# Side-chain substitutions in a minibinder against a Nisaea DUF3168 protein

The target was a DUF3168 domain-containing protein from Nisaea, or possibly one domain of it.

Target sequence: MAEPSLAVWDAVYGLLKAGMACGVYDEVPEGAAMPYVVMSRLDATDADSHRTRRGEYFIYLSVWSSAAGQFEVLGLIGQIDAAVHATRPQLATGRAVSCRVTRKSAVSEPDGRTYQGQVTIRCIAEH

Starting binder sequence: SSYMEELVVEYANEFLEMLSPDQLEDVDEVFELFSKYLPPFSGYEELFKEVYRAFLARRAARQ

All structures and outcomes were computed rather than measured, with each effect judged by comparing one predicted interface with another.

## 1. Y11L

Binder Y11, in helix 1, lay against target L74, I77, G78, D81 and K104 and formed hydrogen bonds to D81 and K104. With leucine in its place, the mutant ranked far below the starting design, which remained the running best. The binder could no longer be placed reliably on the target. Leucine probably lacked the reach to cover this patch, and its side chain could not form hydrogen bonds.

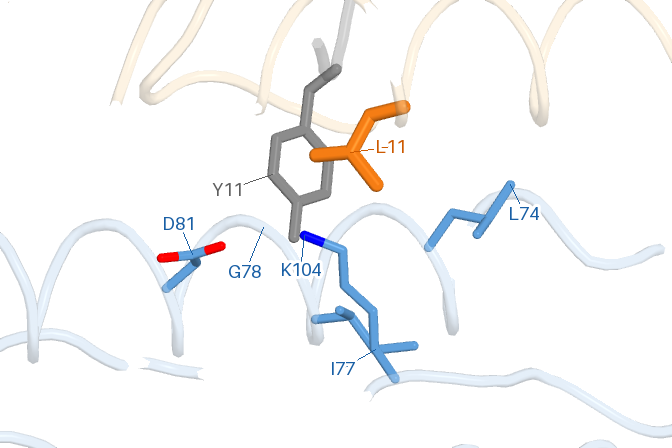
Y11L beside target L74, I77, G78, D81 and K104, with the old side chain gray, the new one orange and the target residues blue. Throughout, dashed lines are the polar contacts of just the one model drawn; the description keeps to bonds found in a majority of the models.

## 2. L7A/Y11W

This mutant shortened binder L7, which touched target D81, and put tryptophan at the extensively contacting position 11, a helical turn away. Predicted affinity fell sharply, and again no dependable binding geometry emerged. The larger ring may have fitted poorly where tyrosine's hydroxyl had been, but the loss of L7 could also have been responsible.

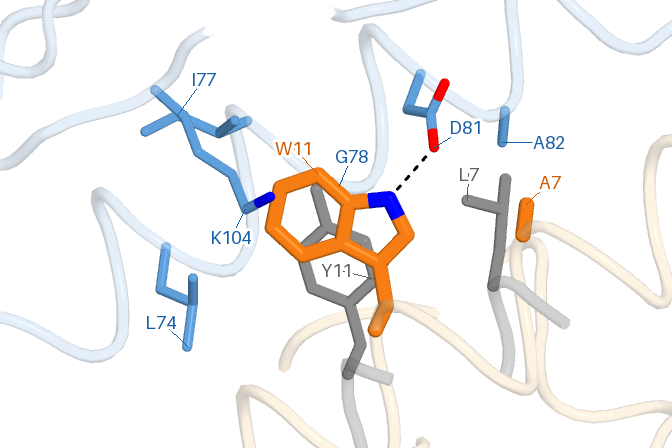
L7A/Y11W with target L74, I77, G78, D81, A82 and K104.

## 3. E14L

In helix 1, binder E14 rested its charged side chain against target L74. Substituting leucine made the modelled interaction stronger, and E14L was carried forward in the new running best. L14 still touched target L74, so the likely benefit was a nonpolar partner for a nonpolar residue, without the cost of partly burying a carboxylate. The gain came even though binder Y11 lost its hydrogen bond to target K104.

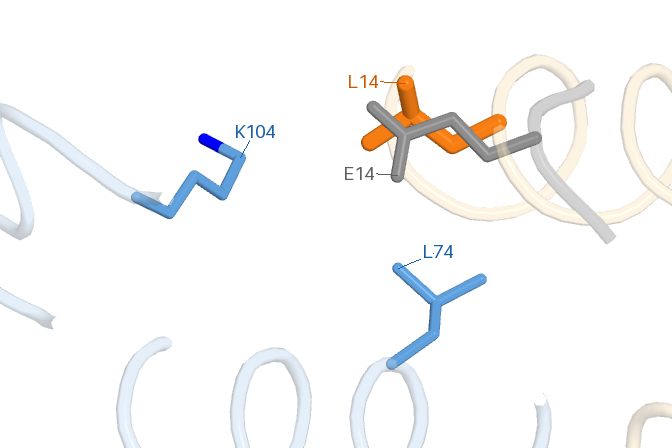
E14L shown with target L74 and K104.

## 4. M4E/L38S

Binder M4, in helix 1, touched target A82, while L38, in the loop after helix 3, covered target G75 and G78. With both made polar, the mutant was expected to be a much weaker binder than the running best.

E4 found no lasting partner and S38 only grazed target G75. New contacts from binder L33 to target F71 and from binder F41 to target G78 did not compensate. Glycine and alanine leave a helix surface open to larger nonpolar side chains, and removing that cover probably hurt, although neither substitution was tested alone.

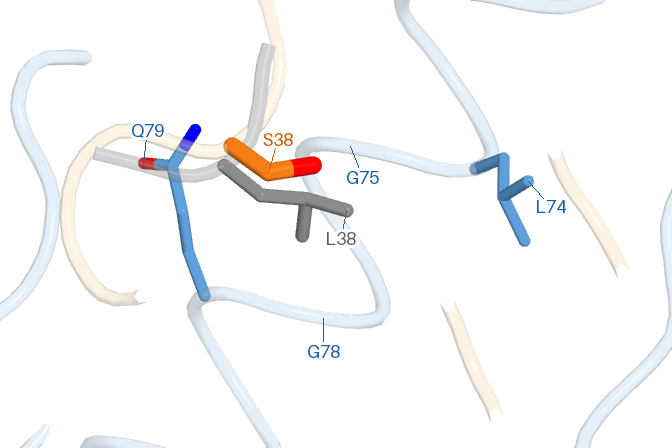
L38S near target L74, G75, G78 and Q79.

## 5. M18L

Leucine replaced binder M18, which met target Q70, F71 and L74 from the end of helix 1. Predicted affinity was essentially unchanged, and the running best kept its methionine. L18 reached the same target residues, suggesting that either nonpolar side chain could fill this space.

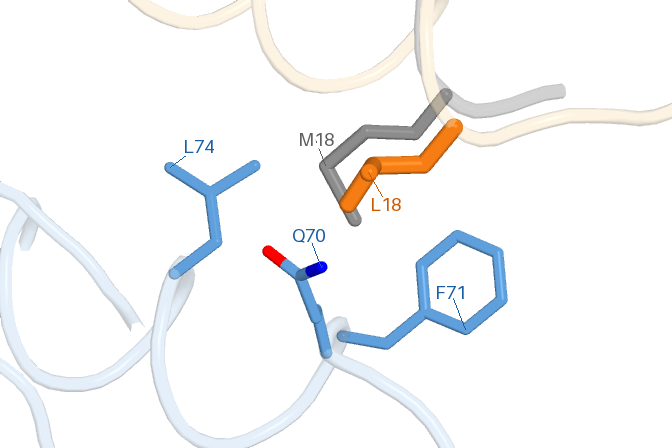
M18L with target Q70, F71 and L74.

## 6. Y37L

Binder Y37, in helix 3, leaned on target F71 and E72, and its backbone formed a hydrogen bond to target Q79. The leucine mutant ranked lower and was dropped. L37 kept the backbone bond and the contact with F71, but exchanged target E72 for G75. Binder F15 also lost target L74, and binder P39 lost target Q79. The broad tyrosine ring may have helped seat the surrounding interface.

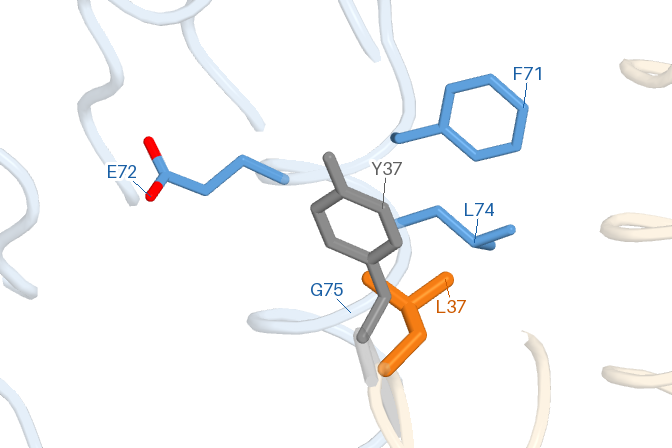
Y37L among target F71, E72, L74 and G75.

## 7. Y3A/F41A

In the running best, binder Y3 touched target H85 and R100 from the start of helix 1, and binder loop residue F41 touched target A82. Trimming both to alanine weakened the modelled interaction.

A3 retained only H85, and A41 had no consistent contact. Within the binder loop, L38 shifted from target G75 to Q79, while P40 lost Q79. The missing aromatic surface was a plausible cause, but the share due to each ring was unresolved.

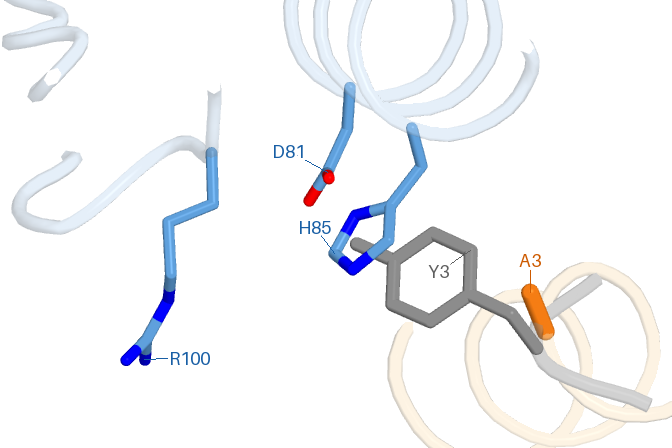
Y3A with target D81, H85 and R100.

## 8. Y3I/E10I

Isoleucine replaced both binder Y3, next to target H85 and R100, and binder E10, a helix 1 residue that formed a salt bridge with target K104 while lying near the negative target D81. The result was a large drop in predicted affinity.

I3 touched only H85, and I10 made no stable contact, although binder Y11 regained its hydrogen bond to target K104. Losing the salt bridge, the R100 contact or both probably outweighed any relief from repulsion by D81.

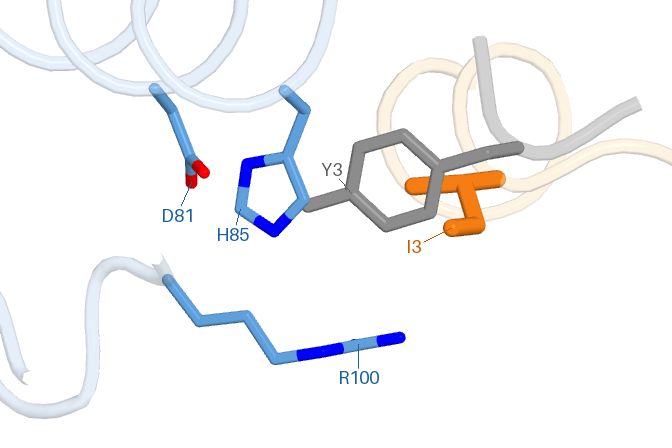
Y3I alongside target D81, H85 and R100.

## 9. L7Y/F41L

These substitutions added a ring at binder L7, which touched target D81, and removed one at binder F41, which touched target A82. The mutant ranked far below the running best. Its placement on the target was too uncertain for contacts to explain the result. Tyrosine may have crowded position 7, but a cost from F41L could not be excluded.

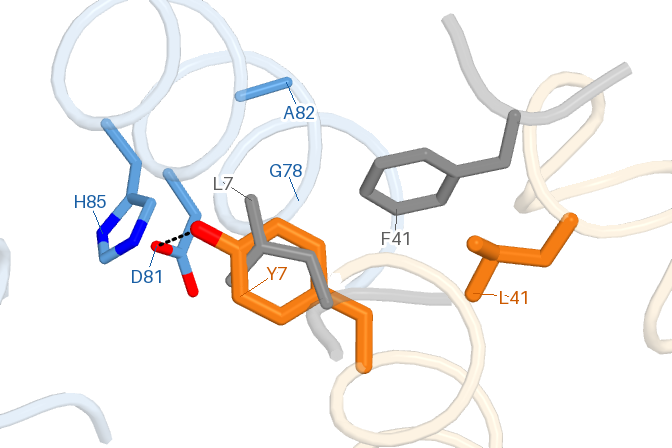
L7Y/F41L with target G78, D81, A82 and H85.

## 10. L7M

Here the only substitution was methionine for binder L7, the neighbour of target D81. This mutant was expected to be a weaker binder. M7 nevertheless reached further, touching target A82 and H85 as well as D81, so the contacts did not account for the decline. One possibility was that the flexible methionine cost more to hold in place than the branched leucine.

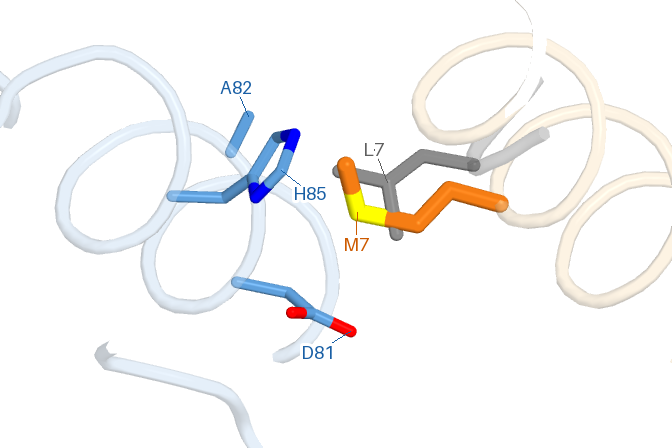
L7M next to target D81, A82 and H85.

## 11. P40K

Binder P40 sat in the loop after helix 3, against target Q79 and A82. When it became lysine, the modelled interaction grew much weaker. K40 made only marginal contact with A82, and the adjacent binder P39 came away from Q79. Proline restricts backbone rotation, so it probably held the loop in a shape that matched the target helix, which a flexible, charged residue could not do.

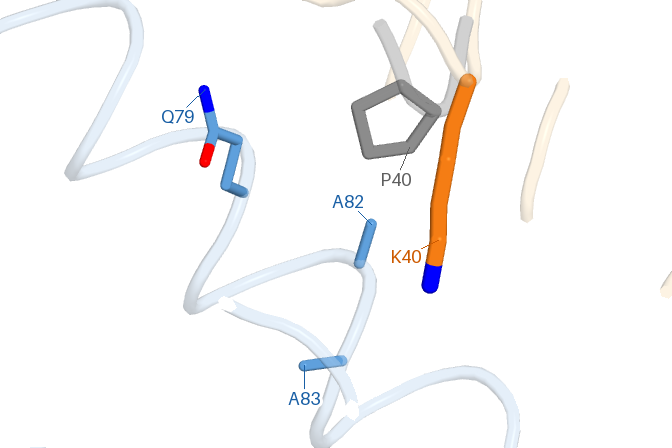
P40K near target Q79, A82 and A83.

## 12. M18G

Glycine removed the side chain with which binder M18 reached target Q70, F71 and L74. Predicted affinity fell. G18 merely brushed Q70 and F71, and binder F15 lost its contact with target L74. Since leucine had been tolerated here, the position appeared to need nonpolar bulk more than methionine specifically. Glycine may also have loosened the end of helix 1.

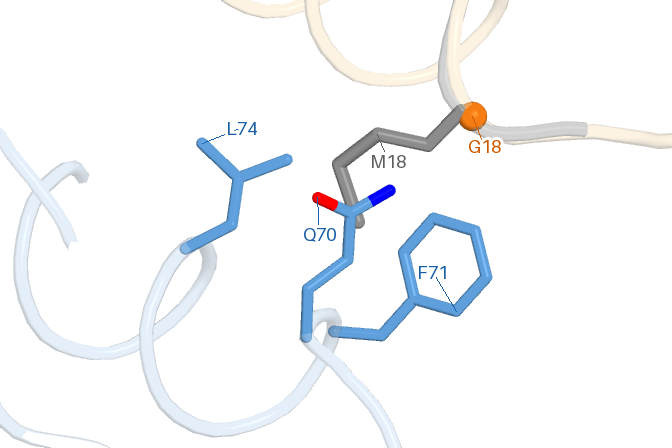
M18G beside target Q70, F71 and L74.

## 13. M4R

Arginine was tried at binder M4, which rested on target A82. This mutant ranked below the running best. R4 scarcely reached A82, and binder P39 no longer touched target Q79. Glutamate at position 4 had also failed to hold its contact, albeit in a double mutant, so the methyl group of target A82 seemed to favor a nonpolar partner over either charge.

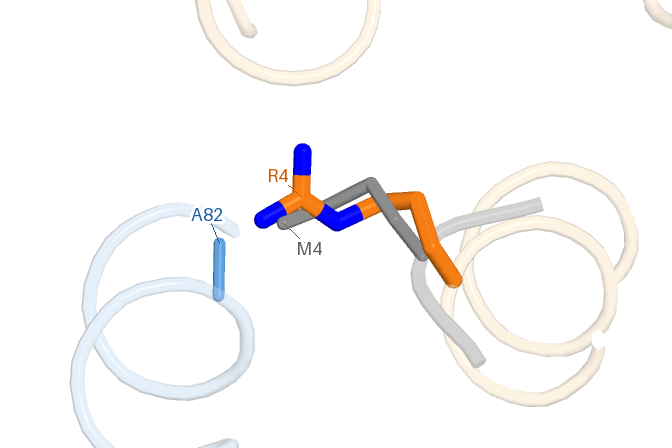
M4R and target A82.

## 14. Y3N/P40I

Asparagine replaced binder Y3, which met target H85 and R100, and isoleucine replaced binder P40, which met target Q79 and A82. A much weaker binder was predicted.

N3 kept only H85 and I40 only A82. Target Q79 also lost its contact with binder P39 and its hydrogen bond to the backbone of binder Y37. The retreat from Q79 resembled that in P40K, hinting that a nonpolar side chain could not stand in for proline's geometry, though Y3N may have contributed to the decline.

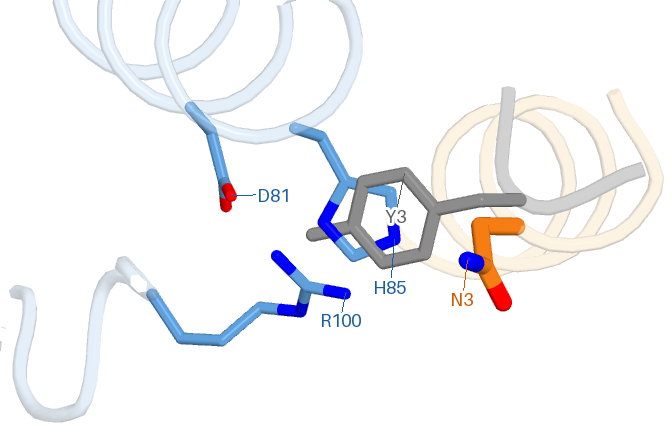
Y3N with target D81, H85 and R100.

## 15. M18L/L19M

Adjacent binder residues swapped identities: M18, which touched target Q70, F71 and L74, and L19, which touched F71 from the loop after helix 1. Predicted affinity rose, and both substitutions joined E14L in the running best.

L18 touched Q70 and F71, and M19 stayed on F71. Binder F15 gained target G75 and binder L33 gained target F71, while binder P39 lost target Q79. The likely benefit was a better nonpolar fit around F71. Because M18L alone had been neutral, the gain appeared to require L19M, either by itself or in combination with L18.

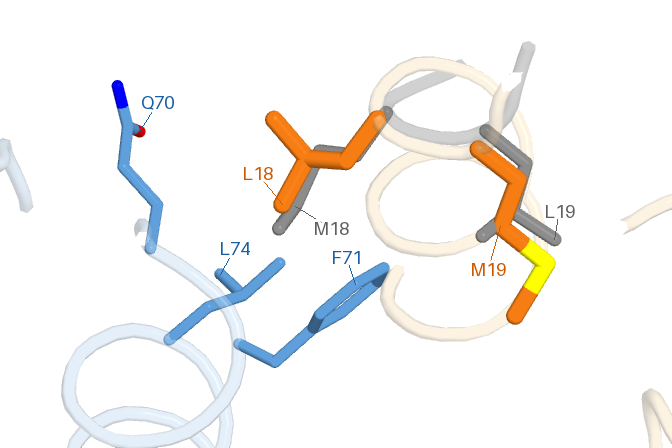
M18L/L19M around target Q70, F71 and L74.

## 16. E10K/M19F

This mutant reversed the charge of binder E10, the salt-bridge partner of target K104, and put phenylalanine at binder M19, beside target F71. The modelled interaction was weaker than in the new running best, and neither substitution was kept.

K10 formed a salt bridge with target D81 but lay against the similarly positive K104. F19 still touched F71. Binder M4, F15 and L33 lost target A82, G75 and F71 respectively, while binder P39 regained target Q79. Repulsion from K104, disturbed packing around the rigid ring, or both could have explained the outcome.

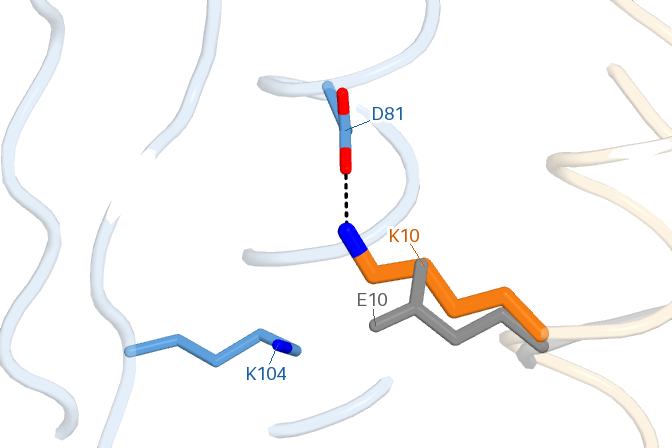
E10K with target D81 and K104.

## 17. L33K

Binder L33, in helix 3, touched target F71 in the running best. With lysine there, the mutant ranked about the same and was not adopted. K33 also touched F71, and binder P39 recovered its contact with target Q79. Lysine's hydrocarbon stem may have supplied the packing while its charged tip stayed in solvent.

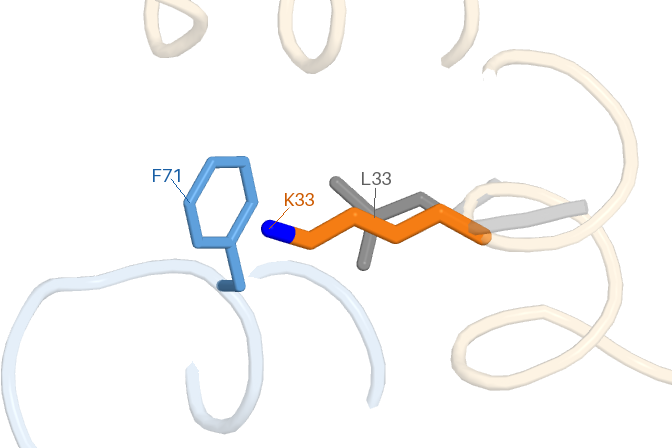
L33K beside target F71.

## The best design and what the target favored

The best design overall carried E14L/M18L/L19M. It ranked far above the starting binder, and its interface was predicted with confidence.

Final binder sequence: SSYMEELVVEYANLFLELMSPDQLEDVDEVFELFSKYLPPFSGYEELFKEVYRAFLARRAARQ

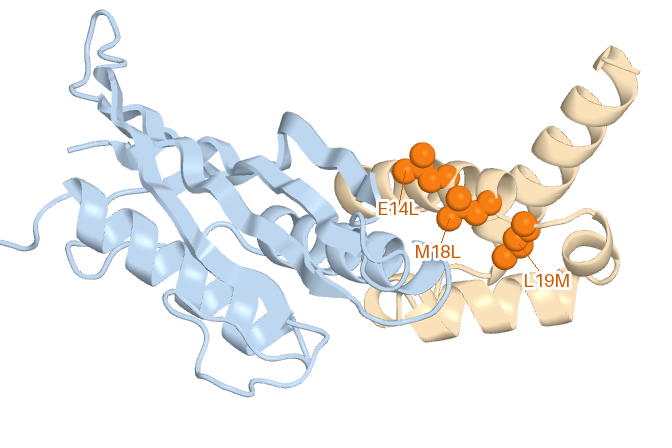
The whole final complex, with the target pale blue, the binder pale orange and the side chains that differ from the start as orange spheres.

The predictions favored a largely nonpolar binder face along the target helix from Q70 to H85. At its centre, they favored tyrosine at binder position 11, with its broad packing and hydrogen bond to target D81, and leucine at position 7. Around target F71 and L74, the preferred binder residues were leucine at 14, leucine at 18 paired with methionine at 19, and tyrosine at 37. Binder F15 shared this patch but was never varied, and position 33 accepted leucine or lysine. Near target A82, methionine at binder position 4 and proline at 40 were preferred. Keeping binder Y3 and F41 aromatic, L38 nonpolar and E10 paired with target K104 was also favored, although that evidence came only from double mutants.

The predictions argued against shrinking binder Y11 or Y37 to leucine, exchanging L7 for methionine, removing the side chain at 18, or placing charged residues at 4, 14 or 40. They rewarded keeping the central tyrosine and the loop proline while refining the nonpolar fit around target F71 and L74.